Researcher: The target is a bacteriocin transporter from Bacillales: MKNKIFGAILYLSLALGLSTAAYASTEYAEGGTWSHGVGSKYVWSYYYHGHKGHGATAIGKYRSFSGYTRAGVKAKASATKNNWWVNRAYYNIY

The starting nanobody, numbered sequentially like the target, is: QVQLAETGGGLVQPGGARTLSCAASESNINYFAMGWYRQAPGKPRELVAEILSSGRAYYGDSLKGRFTISRDNAANTVNLQMNNLAPEDTALYYCNAILESRRSYDDYWGQGTQVTVSS

Folding the sequences together gives this model.
Amino acid sequence: MKNKIFGAILYLSLALGLSTAAYASTEYAEGGTWSHGVGSKYVWSYYYHGHKGHGATAIGKYRSFSGYTRAGVKAKASATKNNWWVNRAYYNIY
Amino acid sequence: QVQLAETGGGLVQPGGARTLSCAASESNINYFAMGWYRQAPGKPRELVAEILSSGRAYYGDSLKGRFTISRDNAANTVNLQMNNLAPEDTALYYCNAILESRRSYDDYWGQGTQVTVSS
Repeated sequence: MKNKIFGAILYLSLALGLSTAAYASTEYAEGGTWSHGVGSKYVWSYYYHGHKGHGATAIGKYRSFSGYTRAGVKAKASATKNNWWVNRAYYNIY
Repeated sequence: QVQLAETGGGLVQPGGARTLSCAASESNINYFAMGWYRQAPGKPRELVAEILSSGRAYYGDSLKGRFTISRDNAANTVNLQMNNLAPEDTALYYCNAILESRRSYDDYWGQGTQVTVSS
């Protein structure tokens, strides 16, 4: 997924107005691979780091935490999306 | 790191009103989304209201029209005005601050203030 495409898709969804913006992004972040987005039902955050302990967090109608995840394992978090408020995705390195 | 202290809880009669206040210290709240959550015994913690650094606010579905969240960045406080209180509003009320950073998860909670609506 390219960052430019992600930005344009999000912008168009917000400009049209009435629904939660759907998007998906995958990017290199602080030595790992971070995949996150909002789909039809869920907000998600997946983070993989080959060398450090890490975690992922997704916030929609509730907060979802992967918990501490050892190097070499993908951390995964997802939550039911909020249709009327912001949805958020995060990662942490430990 | 921000530290949060709630005040304004106590015993309230049904139909009454109360303002909860959250005082932040050690950091400004300017870049935080601030929120009020509540937890009744045996129930999960639930969102009452959230207010973004922009001033936009969101309220839990069961609370529309009775509760108002506001923030005063100069005073470093967030308030929750609660009106027409009922026994089902009895809970421990928590202030929450979440950094509006897009990447790292970093949030803060107060110790909570008890609101008890007598029946």

Modeller: Every structure and every effect on binding here is a computational prediction, not a measurement.

Researcher: In the binder, Tyr58 rests on target Trp84 and Trp85, Asn96 hydrogen-bonds to target Arg63, and Arg103 holds target Glu27 and Tyr91. Tyr105 lies against target Thr57, Ile59, Phe65 and Tyr90. If I introduce Tyr58Phe, Asn96Trp, Arg103Met and Tyr105Ile, does predicted binding go down?

Modeller: Yes, it drops sharply, and the binder cannot be placed reliably. Losing a salt bridge, hydrogen bonds and a ring together probably costs too much, but no single mutation can be blamed.

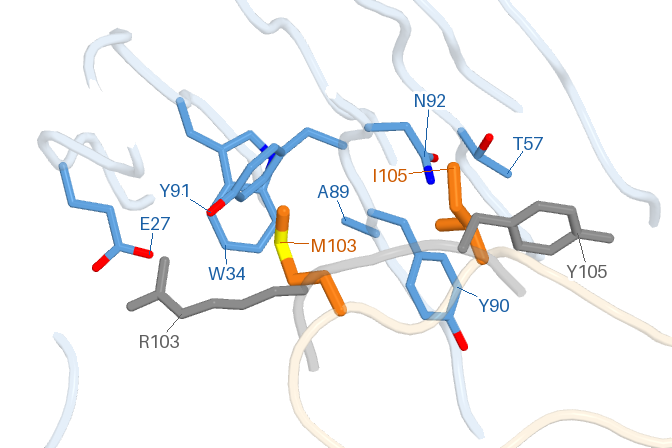
Tyr105Ile and Arg103Met overlaid on the starting pose near target Glu27, Tyr90 and Tyr91, with old side chains gray, new ones orange and target residues blue. Only one of the repeated predictions is pictured each time, with dashes for its possible hydrogen bonds; some don't hold up in repeat predictions, and the text doesn't count them.

Researcher: Binder Glu50 hydrogen-bonds to target Trp85 and pairs with target Arg88, while Tyr105 also bonds to target Arg63 and Asn92. Is Glu50Gln with Tyr105Thr an improvement or a regression?

Modeller: A large predicted regression, with no dependable pose. Glutamine lacks the charge and threonine the broad ring, so either could be responsible.

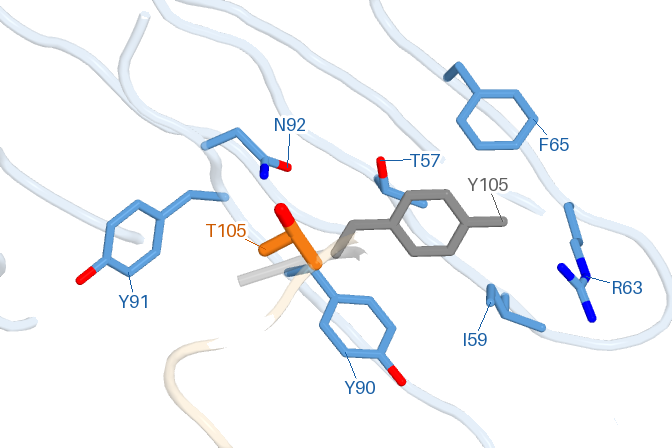
Tyr105Thr overlaid on the starting pose near target Thr57, Ile59, Phe65 and Tyr90.

Researcher: Binder Ile29, in CDR1, has no consistent target contact. Does Ile29Phe outperform the parent sequence?

Modeller: No, they are predicted to perform alike, so isoleucine stays. Binder Glu50 gains packing on target Trp85, but the phenylalanine finds no steady partner, which probably explains the tie.

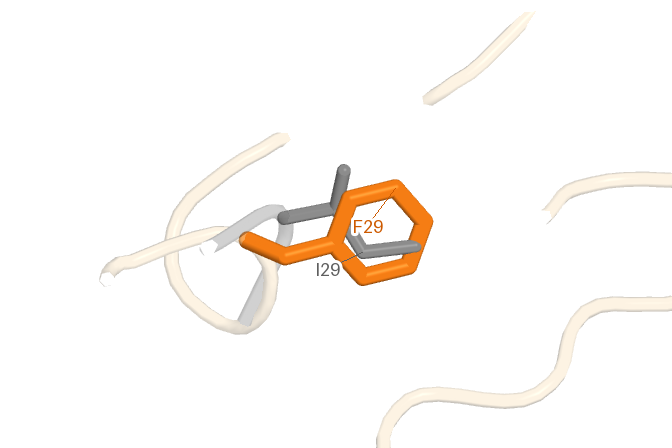
Ile29Phe, with no target residue close enough to draw.

Researcher: Binder Ser101 only grazes target Tyr90, whereas Glu50, Asn96 and Arg103 engage target Arg88, Arg63 and Glu27, respectively. If I introduce Glu50Arg, Asn96Asp, Ser101Gln and Arg103Leu, does binding go down?

Modeller: Yes, predicted binding falls steeply, and no trustworthy pose emerges. The set removes the charges behind two salt bridges and may set arginine against target Arg88, though these effects are not separated.

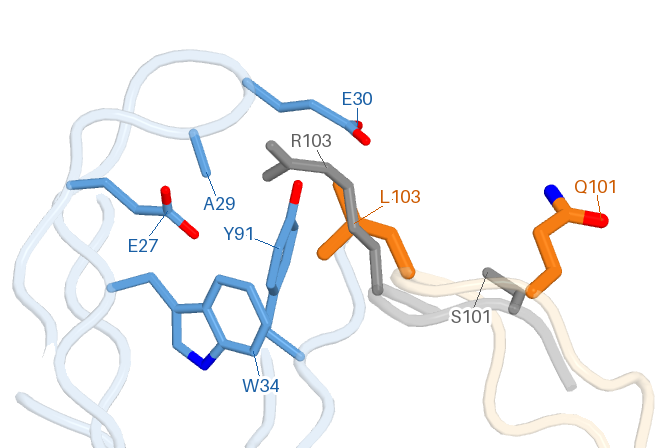
Arg103Leu and Ser101Gln overlaid on the starting pose near target Glu27, Trp34 and Tyr91.

Researcher: Is Ser101Phe alone, at that lightly engaged CDR3 position, an improvement or a regression?

Modeller: A predicted improvement, and it enters the parent sequence. The ring settles against target Leu16 and Leu18, probably covering a hydrophobic patch that the small, polar serine cannot use.

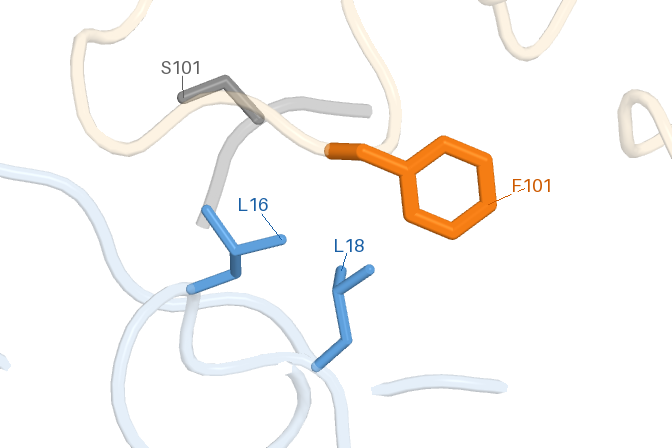
Ser101Phe beside target Leu16 and Leu18.

Researcher: The backbone of binder Leu99 hydrogen-bonds to target Tyr90, part of the surface under binder Tyr105. Does Leu99Gly with Tyr105Trp outperform the parent sequence?

Modeller: No, it is predicted to underperform badly, and its placement is uncertain. Glycine may loosen CDR3, or tryptophan may be too bulky for the site.

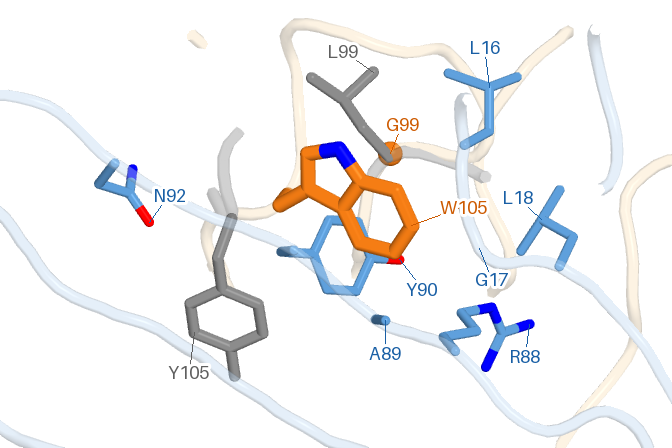
Tyr105Trp and Leu99Gly overlaid on the parent pose near target Arg88, Tyr90 and Asn92.

Researcher: Binder Arg102 just brushes target Leu16 and Tyr90. If I introduce Arg102Gly, does binding go down?

Modeller: Yes, it drops heavily in the prediction, leaving no reliable pose. Such faint contacts do not explain the loss. Glycine's flexibility may make the loop's binding shape harder to hold.

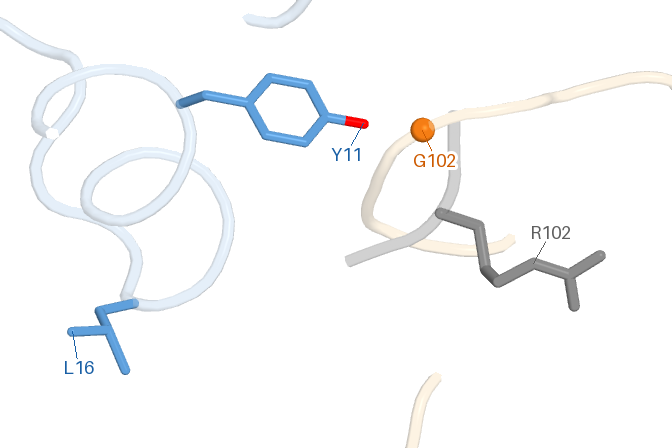
Arg102Gly near target Tyr11 and Leu16.

Researcher: Binder Ser104 skims target Tyr90, Tyr91 and Asn92, and Arg102 is similarly peripheral. Asn96 bonds to target Arg63, and Phe101 covers the two target leucines. Are Asn96Ser, Phe101Arg, Arg102Lys and Ser104Gly together an improvement or a regression?

Modeller: A severe predicted regression, without a settled pose. A charge beside the leucines and a glycine in the loop are both plausible causes.

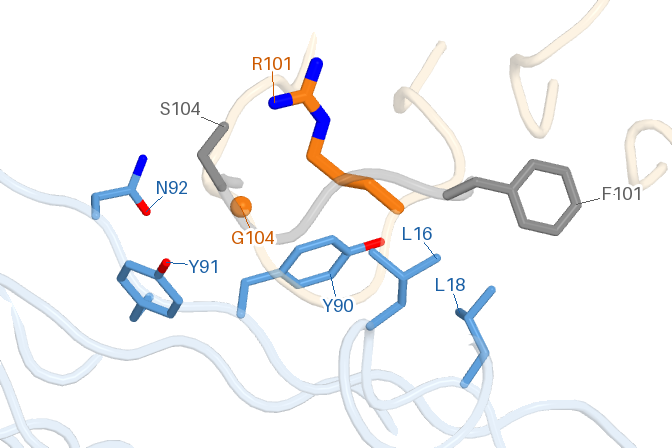
Phe101Arg and Ser104Gly overlaid on the parent pose near target Leu16, Leu18 and Tyr91.

Researcher: Binder Tyr58, in CDR2, now hydrogen-bonds to target Asn82 and leans on target Trp85. Does Tyr58Arg outperform the parent sequence?

Modeller: Yes, it is predicted to bind better and is carried forward. Arginine stays against target Trp85, where a positive charge may suit the aromatic face. Binder Glu50 also gains packing there, while binder Arg56 and Glu100 add hydrogen bonds to target Trp84 and Arg88, so the benefit may be partly indirect.

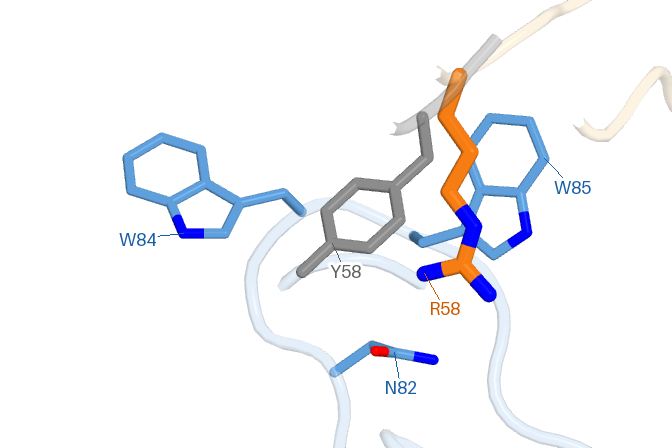
Tyr58Arg beside target Asn82, Trp84 and Trp85.

Researcher: Binder Arg103 forms a salt bridge with target Glu27, lies against target Trp34 and Tyr91, and pairs backbones with that tyrosine. Ser104 makes only glancing contact. If I introduce Arg103Lys and Ser104Arg, does binding go down?

Modeller: No, predicted binding goes up, and both join the parent sequence. Lys103 preserves those contacts. Arg104 adds a salt bridge to target Glu30, packing against target Tyr91 and Ile93, and a hydrogen bond to the latter's backbone. Binder Tyr105 also gains a backbone bond with target Tyr91. The new contacts suggest that Arg104 drives the gain, though it is not tested alone.

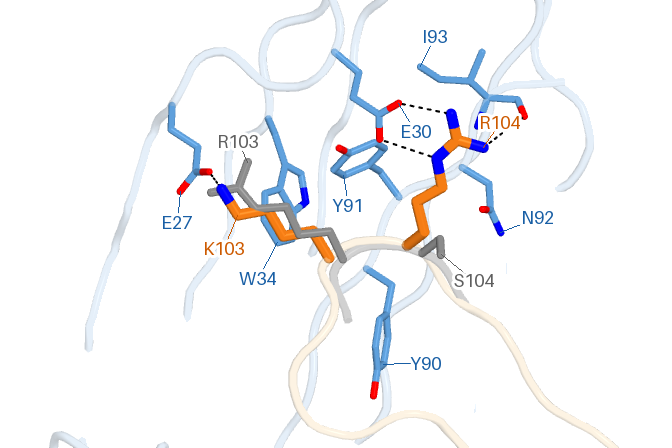
Arg103Lys and Ser104Arg among target Glu27, Glu30, Trp34, Tyr91 and Ile93.

Researcher: Binder Asn96 hydrogen-bonds to target Arg63. Is Asn96Glu an improvement or a regression?

Modeller: Neither; predicted binding is on par, and the parent sequence stands. Glutamate makes a salt bridge with that arginine, but binder Ile98 stops packing against it, so the changes may cancel.

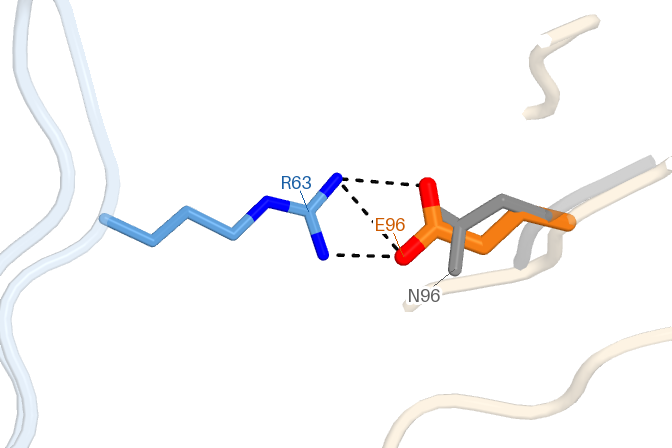
Asn96Glu beside target Arg63.

Researcher: Binder Tyr105 both packs its ring and hydrogen-bonds to target Arg63. Does Tyr105Phe outperform the parent sequence?

Modeller: No, their computed binding is alike, so tyrosine remains. Phenylalanine loses that bond but keeps the backbone bonds and the packing on target Thr57, Ile59, Phe65 and Tyr90. The hydroxyl appears dispensable.

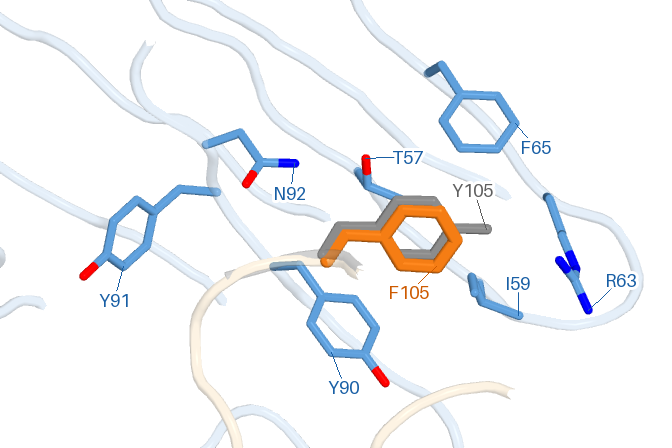
Tyr105Phe among target Thr57, Ile59, Arg63, Phe65 and Tyr90.

Researcher: In the parent sequence, Arg58 contacts target Asn82 and Trp85, Ile98 meets target Arg63, Arg102 grazes target Tyr90, and Arg104 holds target Glu30, Tyr91 and Ile93. If I introduce Arg58Tyr, Ile98Leu, Arg102Lys and Arg104Ser, does binding go down?

Modeller: Yes, it is predicted to drop. Tyr58 adds contact with target Trp84, Leu98 shifts to target Arg88 and Tyr90, and Lys102 stays marginal. Ser104 gives up the salt bridge and packing. Undoing two previously adopted mutations is a likely cause, though neither is isolated here.

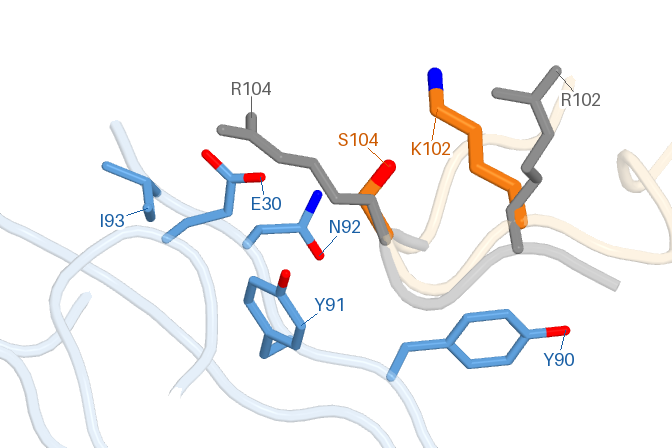
Arg104Ser and Arg102Lys near target Glu30, Tyr90, Tyr91 and Ile93.

Researcher: Binder Arg56 rests on target Trp85, Leu99 bonds to target Tyr90, Phe101 covers target Leu16, and Tyr105 occupies its usual patch. Are Arg56Leu, Leu99Phe, Phe101Leu and Tyr105Lys an improvement or a regression?

Modeller: A large predicted regression. Leu56 keeps its contact, but Phe99 and Leu101 hardly reach their partners, and Lys105 loses target Ile59, Arg63, Phe65 and Asn92. Binder Lys103 and Arg104 also shed some packing, suggesting a looser fit across CDR3.

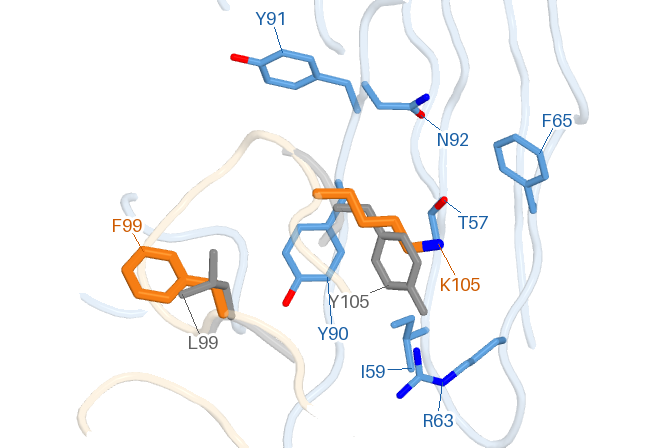
Tyr105Lys and Leu99Phe near target Thr57, Ile59, Phe65 and Tyr90.

Researcher: Binder Ile98 touches target Arg63, Leu99 and Tyr105 meet target Tyr90, and Lys103 engages target Glu27, Trp34 and Tyr91. Does combining Ile98Leu, Leu99Val, Lys103Gly and Tyr105Phe outperform the parent sequence?

Modeller: No, it is predicted to do far worse, with no credible placement. Tyr105Phe is tolerated alone, so suspicion falls on the others, particularly Lys103Gly, which removes a well-connected side chain and frees the backbone.

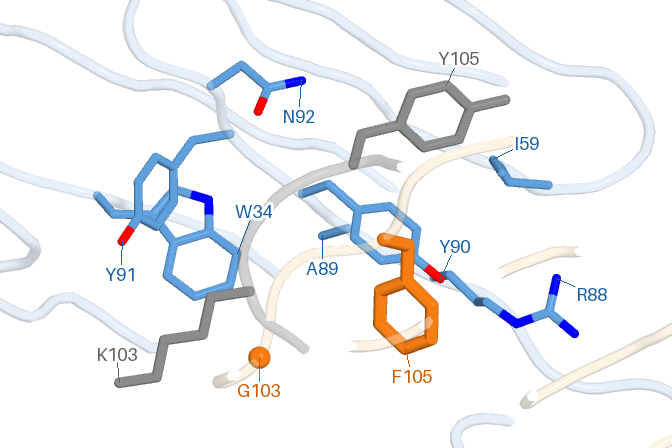
Tyr105Phe and Lys103Gly overlaid on the parent pose near target Trp34, Ile59, Tyr90 and Tyr91.

Researcher: Binder Arg58 sits against target Asn82 and Trp85, and Lys103 pairs with target Glu27. If I introduce Arg58Trp and Lys103Tyr, does binding go down?

Modeller: Yes, modelled binding drops. Trp58 lies against target Trp84 and Trp85, and Tyr103 against target Tyr11, Trp34 and Tyr91, but the salt bridge and some packing elsewhere disappear. Extra aromatic contact apparently fails to replace what the positive side chains provide.

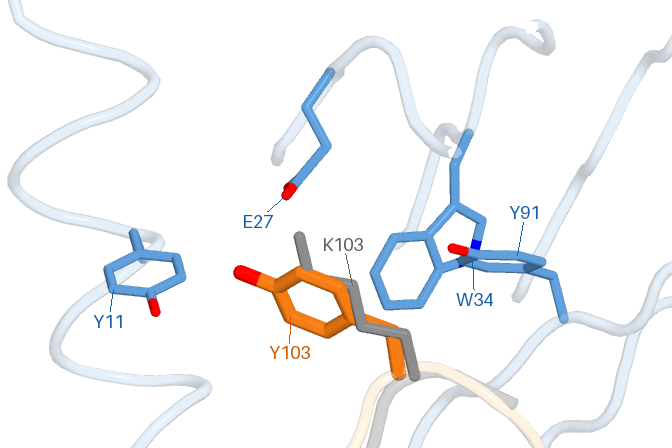
Lys103Tyr among target Tyr11, Glu27, Trp34 and Tyr91.

Researcher: The ring of binder Tyr105 spans target Thr57, Ile59, Phe65 and Tyr90. Is Tyr105Arg an improvement or a regression?

Modeller: A large predicted regression. Arginine retains much of the packing and hydrogen-bonds to target Thr57 and Asn92, but loses target Ile59 and Arg63. A positive charge on a mostly hydrophobic patch, near a target arginine, probably costs more than the new bonds return.

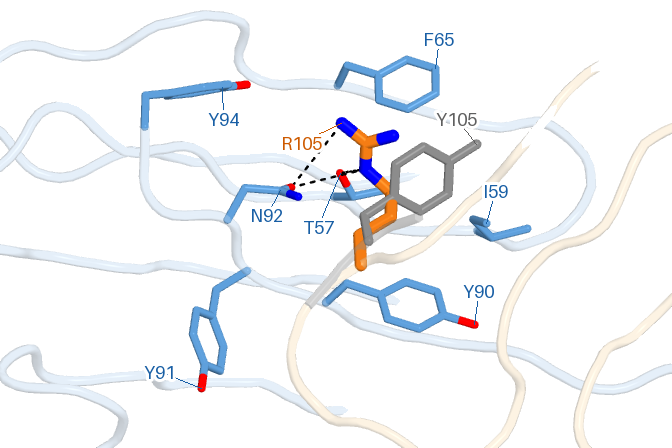
Tyr105Arg among target Thr57, Ile59, Phe65, Tyr90 and Asn92.

Researcher: Binder Asn96 and Tyr105 both bond to target Arg63, Arg102 brushes target Tyr90, and Asp106 has no lasting target contact. Does combining Asn96Glu, Arg102Ser, Tyr105Phe and Asp106Tyr outperform the parent sequence?

Modeller: Yes, it outperforms in the prediction, and all four are kept. Glu96 forms a salt bridge with target Arg63 and Phe105 retains the ring packing, while Ser102 stays marginal and Tyr106 finds no steady partner. Asn96Glu and Tyr105Phe are each neutral alone, so the gain presumably involves the other two or the combination. The contacts do not explain it.

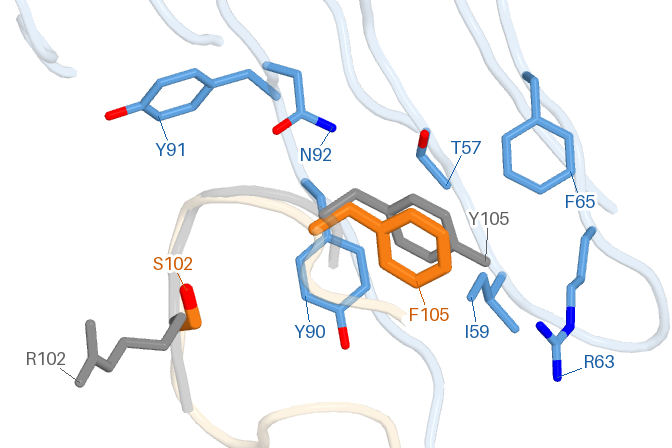
Tyr105Phe and Arg102Ser near target Thr57, Ile59, Phe65 and Tyr90.

Researcher: Which design is best overall?

Modeller: That variant, which has a confidently modelled interface and is predicted to bind far better than the start: QVQLAETGGGLVQPGGARTLSCAASESNINYFAMGWYRQAPGKPRELVAEILSSGRARYGDSLKGRFTISRDNAANTVNLQMNNLAPEDTALYYCEAILEFSKRFYDYWGQGTQVTVSS

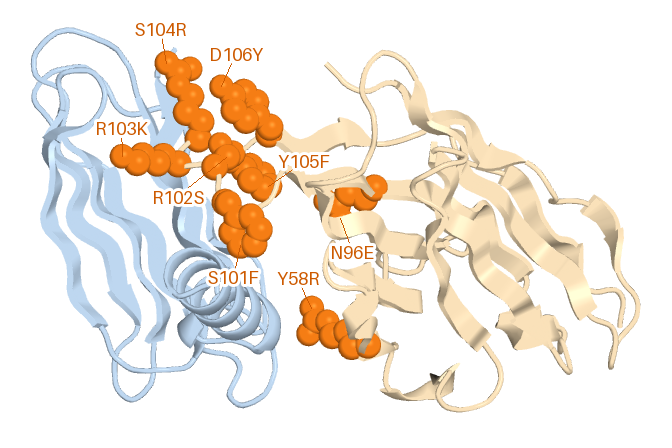
The final complex, with the target pale blue, the binder pale orange and side chains that differ from the start as orange spheres.

Researcher: What does this target want from a binder?

Modeller: The predictions favor a CDR3 that pairs its backbone with the target strand at Tyr91. Binder position 105 suits phenylalanine or tyrosine, lying across target Thr57, Ile59, Phe65 and Tyr90. Long, positive side chains at binder 103 and 104 reach target Glu27 and Glu30 while packing along the way, and phenylalanine at 101 helps, apparently through the target's leucines.

Around that core, target Arg63 is met by binder Tyr37, Asp107 and either asparagine or glutamate at 96. In CDR2, binder Glu50 pairs with target Arg88 and joins binder Leu52, Arg56 and Arg58 around target Trp85, with arginine preferred to tyrosine at 58.

The clearest things to avoid in the binder are arginine at 105 and glycine at 102. Combined mutations also argue, less directly, against other CDR3 glycines, against smaller, bulkier or positively charged replacements for the ring at 105, and against losing the charges at 50, 103 and 104.